Our target is a polymerase nucleotidyl transferase domain-containing protein from Actinomycetota, with this sequence: MSVDFTTVHTQLANLCEKYGIAELDVFGSVARGDDDAESDIDLLYVLKPGNDIGLEFFGFQEELEDLLGRKVDVVSKEGLHWVIRDQVLEDAQVLYAA

Our starting binder is a nanobody of 119 residues: EVQLVESGGGVVQPGGSLRLSCAASGSTSSIYYSYWYRQAAGIERELIATIDHRGMTGYVDSVKGRFTISRDNSENTMYLQMNSLRAEDTGLYYCAASTWRGGKRNKYWGQGTLVTVSS

Co-folded model of the target and the binder:
């Protein structure tokens, strides 16, 4: 992968804990190694039980962008459209798990 | 550079409605996130609504179902429709926008528009 998540693993874990994230995966071009410097980082999330989608996820995207230095799009794993679900999950690589 | 100007604030009775506007000028094509904040007297400025480049929206619980954020890209204008207004909605309402340039996000603020909900 062109993005090195190991250098920021602790900060990434802290953000996931702050926002109630049980799992965070990378998928798409970054996960496959097909990305370039202009590619967005696509991330999948799973919420801790009882946590809710709300305004906080925009803060999560912003803090991830600040940490990673690139645009970030977060997508719910549970909310994946069935047409793309298998390919997305095939490419996905776990970055953080609670 | 982005400049933001809010309008549409005013005095309204409980249960009433107002529509706030946020007109953007300057490098508006680079706007990636747009926000509404509010600030009541003696309270920290609170993020209440967001809309991103995908059109995804988010709201604080206290305004869900009553407030709607929207965007008209042809007019470079963002809106906040406020329905079923309550006294606790009284405050100064700010729009904000983020742009992405040179690997970093920059945030710009309007000056605020006052909303007063009084019986």

The site has a helical part, where the target's hydrophobic L55, F57 and F58 lead into Q61 and the acidic E62, E65 and D66. Next come a loop bearing G69, R70 and K71, and a strand running from V72 to V75. Residues are numbered sequentially along each chain, without an antibody numbering scheme. Every structure and outcome here is computed, and none rests on a binding measurement. We compare each variant with the best design so far, which I will call the template.

We begin with Y59M/W100G, in the binder's CDR2 and CDR3. Should this pair be adopted, the target is predicted to be held far more weakly. In the template, W100 lies against the target's E65, G69, R70 and K71, while Y59 only grazes its L55. The variant has no reliable bound pose. Losing the large ring is the natural suspect, but the two replacements arrive together, so we cannot divide the blame.

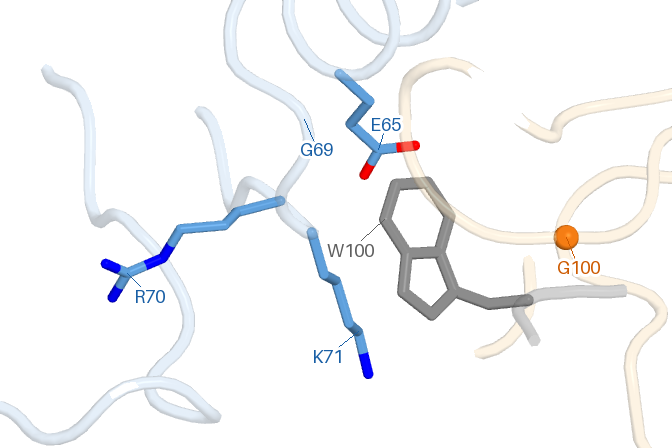
W100G is shown with the old side chain in gray, the new residue in orange, and the target's E65, G69, R70 and K71 in blue. Each close-up shows one of several predicted models, with close polar atoms joined by dashes; some don't hold up in repeat predictions, and the text doesn't count them.

According to the prediction, Y59A on its own makes the binder worse at holding the target. Trimming this CDR2 tyrosine to a methyl group leaves the binder without a convincing placement. Its marginal contact with the target's L55 does little to explain why.

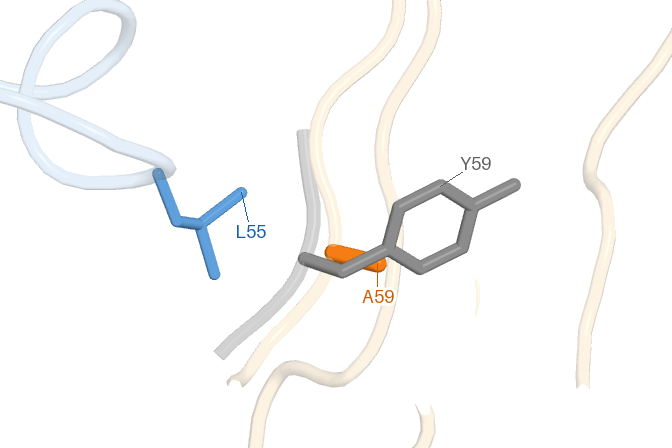
Y59A is shown beside the target's L55.

The complex formed by the target and the binder bearing R105E is expected to be far looser than with the template. This CDR3 arginine forms salt bridges with the target's E65 and D66, rests against E62 and hydrogen-bonds to its backbone. Glutamate would bring a negative charge to that acidic patch, and repulsion plausibly explains why no dependable pose emerges.

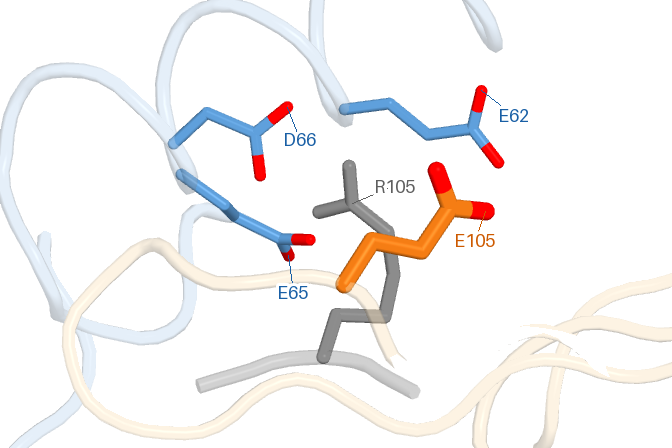
R105E is laid onto the template's pose, near the target's E62, E65 and D66.

When M56G is applied in CDR2, predicted contact with the target weakens sharply. The methionine only brushes the target's F58, yet the variant cannot be placed with confidence. Glycine may make the loop too flexible, though the contacts cannot tell us that.

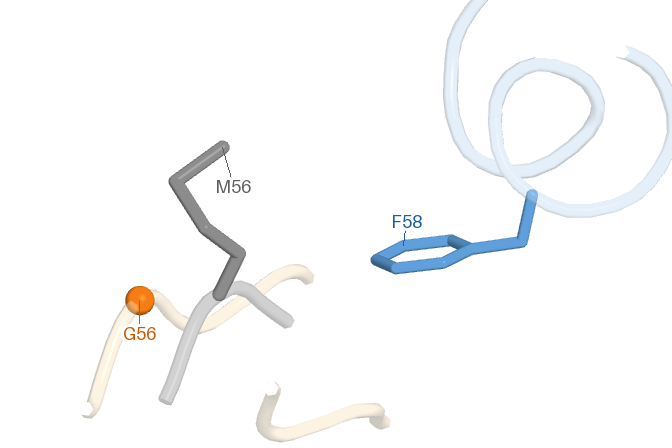
M56G appears next to the target's F58.

Should Y32I/R105N be adopted, we expect the target to be held much more weakly. The binder's Y32, in CDR1, leans on the target's E65 and K71, and R105 pairs with the acidic helix. We have no trustworthy structure for the variant. Asparagine is short and neutral, so it cannot make arginine's salt bridges, but the isoleucine may carry a cost too.

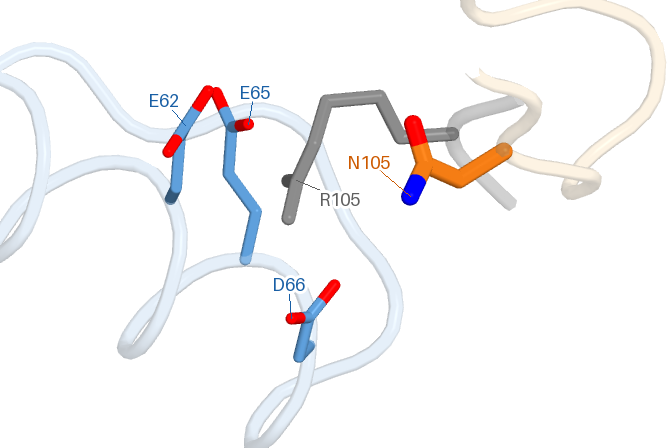
R105N is overlaid on the template's pose, with the target's E62, E65 and D66.

Y32H, the prediction says, makes the binder better at holding the target. Histidine keeps the packing against the target's E65 and K71 and adds a hydrogen bond to E65. Elsewhere, the binder's D52 gains a hydrogen bond to the target's Q61. A smaller ring with its own hydrogen-bond donor seems to suit this charged spot, and the variant becomes our template.

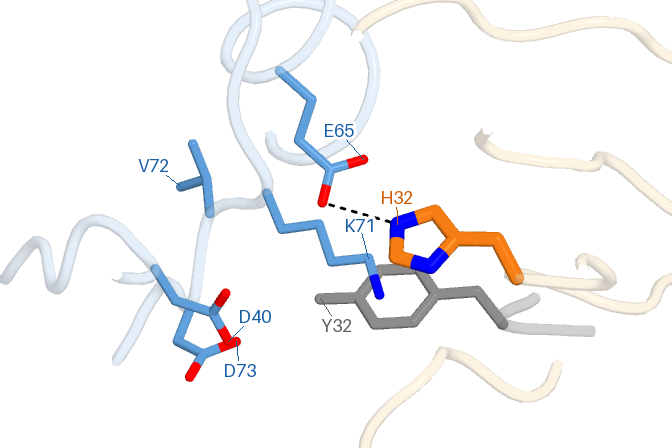
Y32H is shown among the target's D40, E65, K71, V72 and D73.

With W100Y, the modelled complex is far looser than with the template. Tyrosine covers the same target residues as tryptophan and even hydrogen-bonds to the backbone of E65 and R70, although the binder's Y35 stops packing against the target's E62. The contacts do not readily explain so large a drop. Remember, though, that a hydroxyl must give up water to enter an interface, so new hydrogen bonds need not be a net gain.

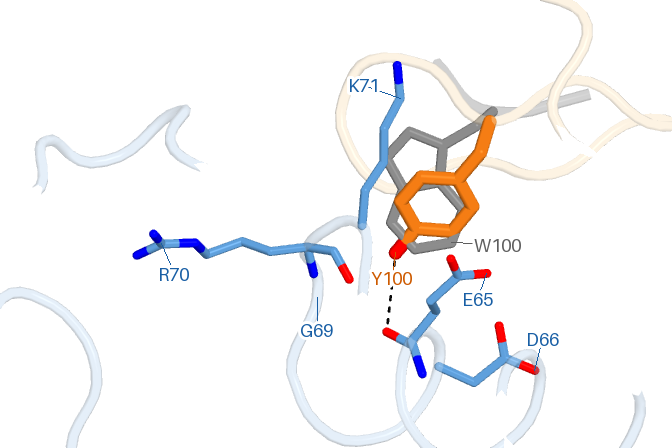
W100Y faces the target's E65, D66, G69, R70 and K71.

Apply W100V instead, and the computed hold on the target weakens greatly, with no credible pose remaining. Valine is hydrophobic, but it is short and branched. It probably cannot span the surface from the target's E65 to K71 as a broad, flat ring does.

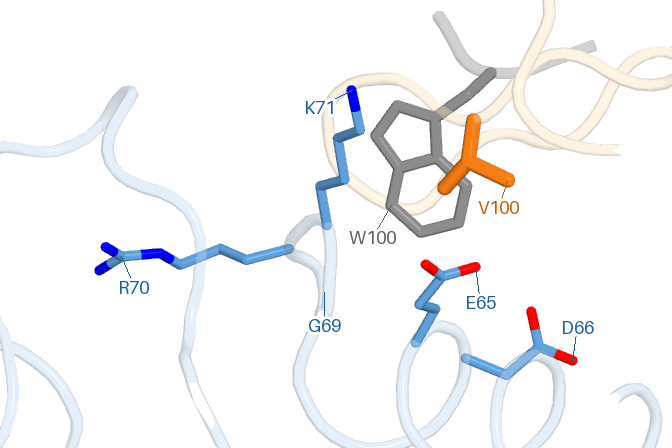
W100V is drawn with the target's E65, D66, G69, R70 and K71.

Should T57A be adopted in CDR2, the target is predicted to be held about as tightly as before. Threonine and alanine both just skim the target's F58, which suggests that the threonine's hydroxyl does little for this interface. The template keeps T57.

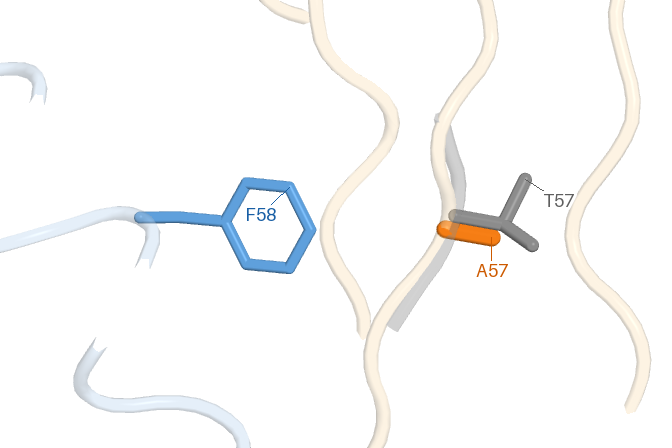
The binder's T57A is shown by the target's F58.

According to the prediction, R105H makes the binder much worse at holding the target. Histidine still reaches the target's acidic patch, touching E62 and E65 and hydrogen-bonding to E65 and D66, but the salt bridges are gone. The binder's H32 also loses its contacts with the target's E65, and Y35 no longer packs against E62. A mostly neutral ring appears to be a poor substitute for a long, positively charged side chain.

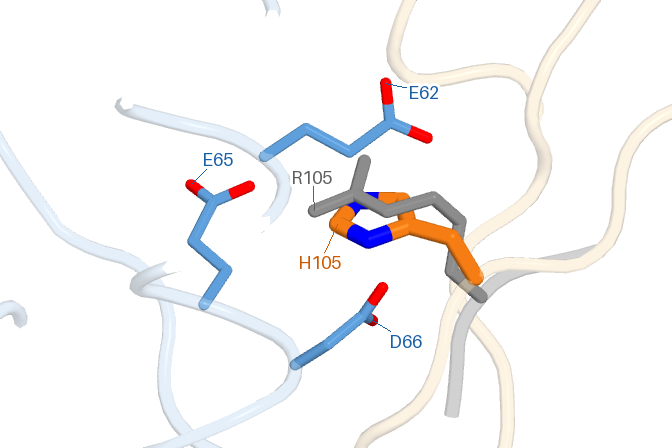
R105H is shown against the target's E62, E65 and D66.

The complex with a binder bearing H32Y/D52N is predicted to be far looser than with the template, and its geometry is uncertain. The first replacement undoes our earlier gain. The second neutralizes a CDR2 aspartate that sits against the target's F58 and hydrogen-bonds to Q61. That may well add to the damage, but this pair does not isolate its effect.

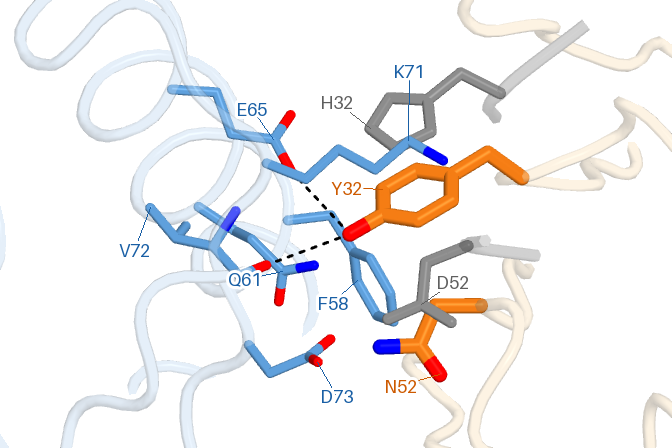
H32Y/D52N is shown with the target's F58, Q61, E65, K71, V72 and D73.

When Y59A is applied to the present template, predicted contact with the target strengthens, and we carry the alanine forward. You will recall that this same replacement fared worse in the starting design, which differs only in having tyrosine at binder position 32. Both Y59 and A59 scarcely reach the target's L55, so the contacts leave the reversal unexplained. What we can say is that a replacement's predicted value depends on the sequence around it.

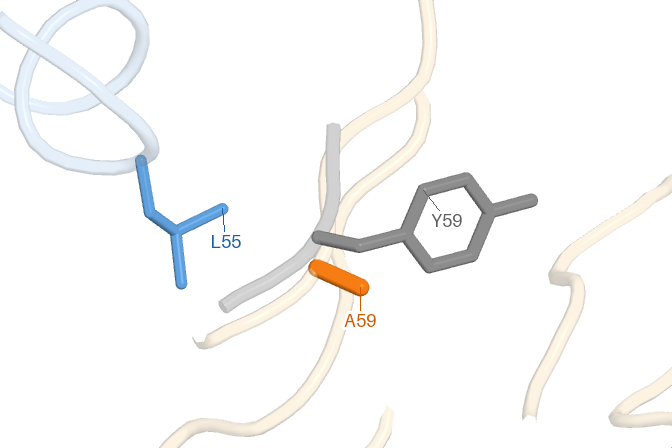
Y59A is drawn alongside the target's L55.

Should W100Y be adopted now that A59 is in place, the target is again expected to be held far more weakly. Tyrosine once more keeps the packing and bonds to the backbone of the target's E65 and R70. This time the binder's H53 loses a hydrogen bond to the backbone of the target's V72. With a contact lost elsewhere on both templates, perhaps accommodating the hydroxyl disturbs the wider fit.

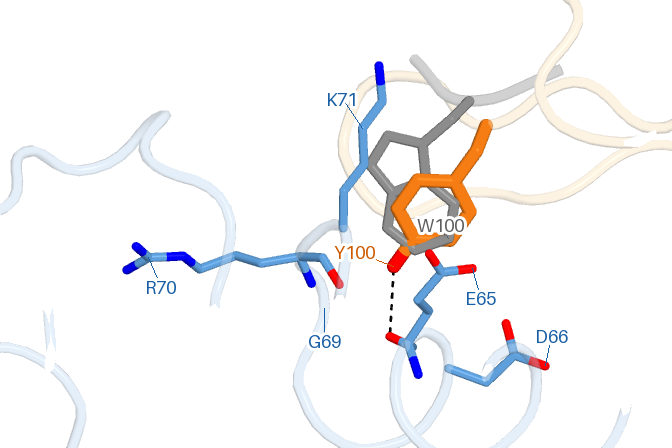
W100Y appears with the target's E65, D66, G69, R70 and K71.

In the prediction, M56W/W100F makes the binder better at holding the target. By now the binder's M56 packs against the target's F58, and tryptophan extends that contact to F57 and V75. F100 covers the same target residues as W100, without tyrosine's hydroxyl. The binder's H53 loses its bond to the backbone of the target's V72 here too, so that loss alone is unlikely to explain W100Y. Broader hydrophobic packing is a plausible source of the gain, but neither replacement can claim it alone. Both enter the template.

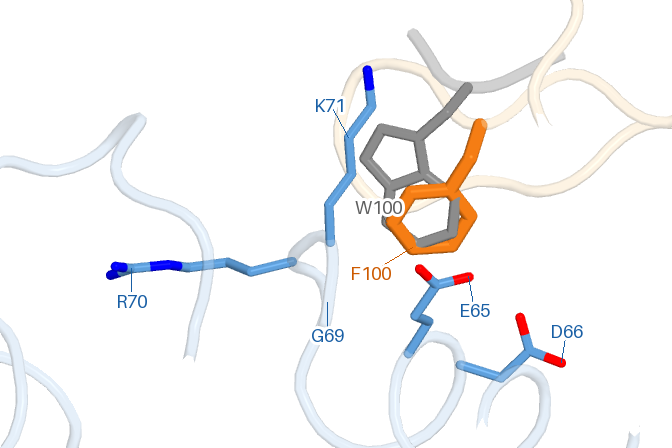
W100F is shown beside the target's E65, D66, G69, R70 and K71.

The complex formed with the binder bearing R54W is computed to be much looser than with the template. This CDR2 arginine lies along the target's D73 and hydrogen-bonds to Q61 and the backbone of V74. The variant yields no reliable arrangement, presumably because a rigid, bulky ring cannot reproduce those polar links between helix and strand.

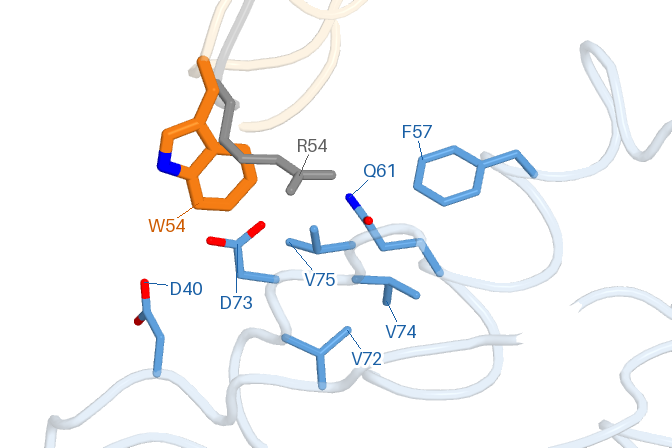
R54W is surrounded by the target's D40, F57, Q61, V72, D73, V74 and V75.

When R54L is applied, the predicted grip on the target also weakens greatly. Leucine's side chain makes no hydrogen bonds and hardly meets the target's D73. The binder's V60 gains contact with the target's L55, but H32 loses its packing on the target's E65, D52 its bond to Q61, and W56 its contact with F57. Together, these two variants suggest that position 54 needs arginine's reach and polar tip.

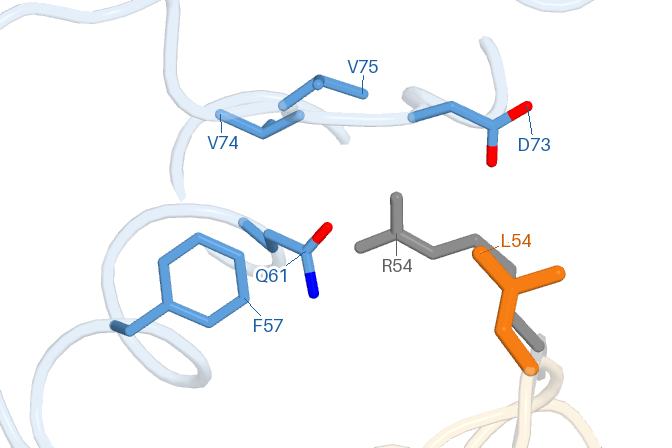
R54L is drawn with the target's F57, Q61, D73, V74 and V75.

Should W56S/F100D be adopted, we predict a far weaker hold on the target, and no convincing pose is found. Serine is probably too small to cover the target's F57, F58 and V75, while aspartate would put a negative charge near its E65. Both aromatic rings go at once, and either loss could matter.

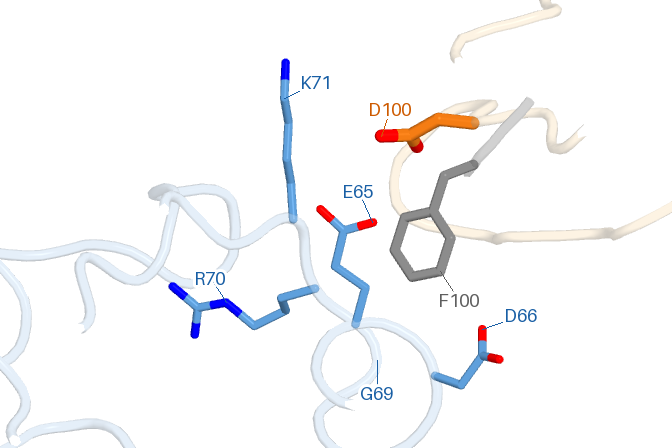
F100D is shown near the target's E65, D66, G69, R70 and K71.

According to the prediction, G58I in CDR2 makes the binder far worse at holding the target. Glycine is only just in touch with the target's L55 and F58, whereas isoleucine presses against both and against F57. The binder's Y33 also gains contacts with the target's Q61 and E65. However, W56 loses its packing on the target's F58, and the target's E62 loses both packing from Y35 and a salt bridge that R105 makes in this template. The added bulk seems to displace more useful interactions.

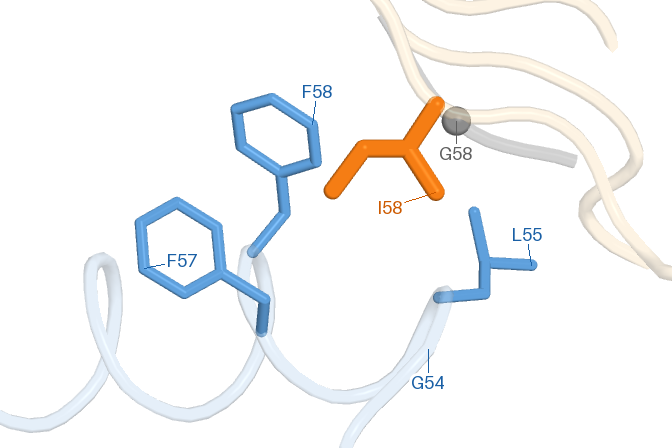
The binder's G58I is shown with the target's G54, L55, F57 and F58.

The complex formed by the target and the binder bearing H32N/A59Y is expected to be looser than with the template. Asparagine keeps the hydrogen bond to the target's E65 but gives up histidine's packing on E65 and K71. Tyrosine, like alanine, merely grazes the target's L55, and the binder's R105 loses its salt bridge to the target's E62. Removing the ring at 32 and undoing the gain at 59 may both contribute.

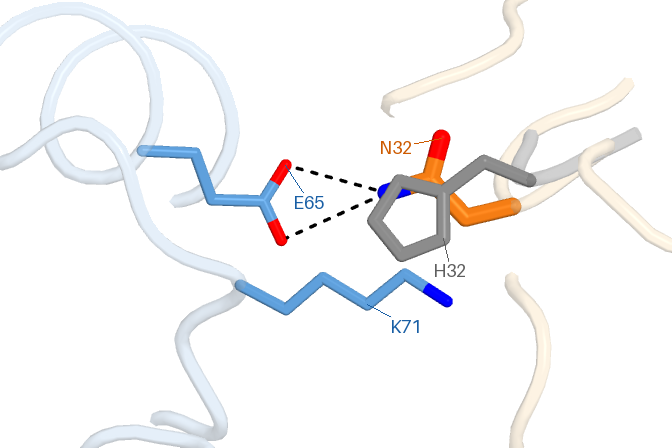
H32N appears beside the target's E65 and K71.

The best design, then, carries Y32H/M56W/Y59A/W100F. It has a confidently modelled interface and is predicted to bind far better than the start.

Here is its sequence: EVQLVESGGGVVQPGGSLRLSCAASGSTSSIHYSYWYRQAAGIERELIATIDHRGWTGAVDSVKGRFTISRDNSENTMYLQMNSLRAEDTGLYYCAASTFRGGKRNKYWGQGTLVTVSS

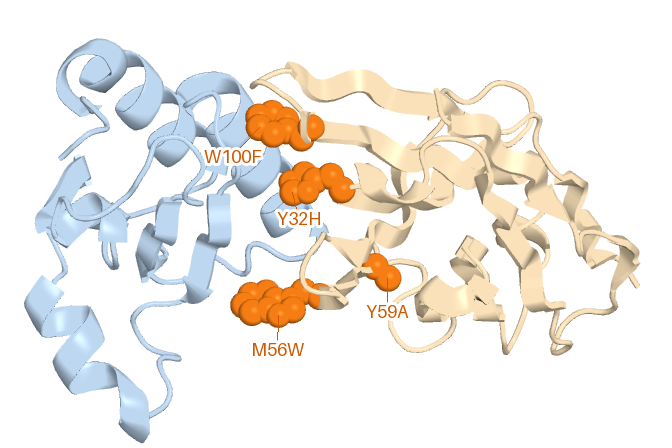
The whole final complex has the target in pale blue and the binder in pale orange, with side chains that differ from the start as orange spheres.

So what does this target want from a binder? The predictions favor arginine at binder position 105, facing the target's acidic E62, E65 and D66, and at 54, linking its Q61 to the backbone of V74. They favor histidine at 32, where a small ring can both pack and hydrogen-bond. As a pair, they favor tryptophan at 56, over the target's F57, F58 and V75, and phenylalanine at 100, against E65 and the loop, where tryptophan also serves. Alanine at 59 is favored only once H32 is present. Around these, the binder's Y33, Y35, D52 and H53 supply hydrogen bonds and L47 and T50 add packing, though none of them is varied alone.

The predictions argue against removing the positive charge at binder position 105, putting a hydrophobic residue at 54, stripping 56 down to glycine, or crowding 58 with isoleucine. At 100, they disfavor both small side chains and tyrosine. Above all, they favor keeping the arginine contacts and the aromatic packing intact together, because a replacement can add contacts of its own and still leave the modelled complex looser.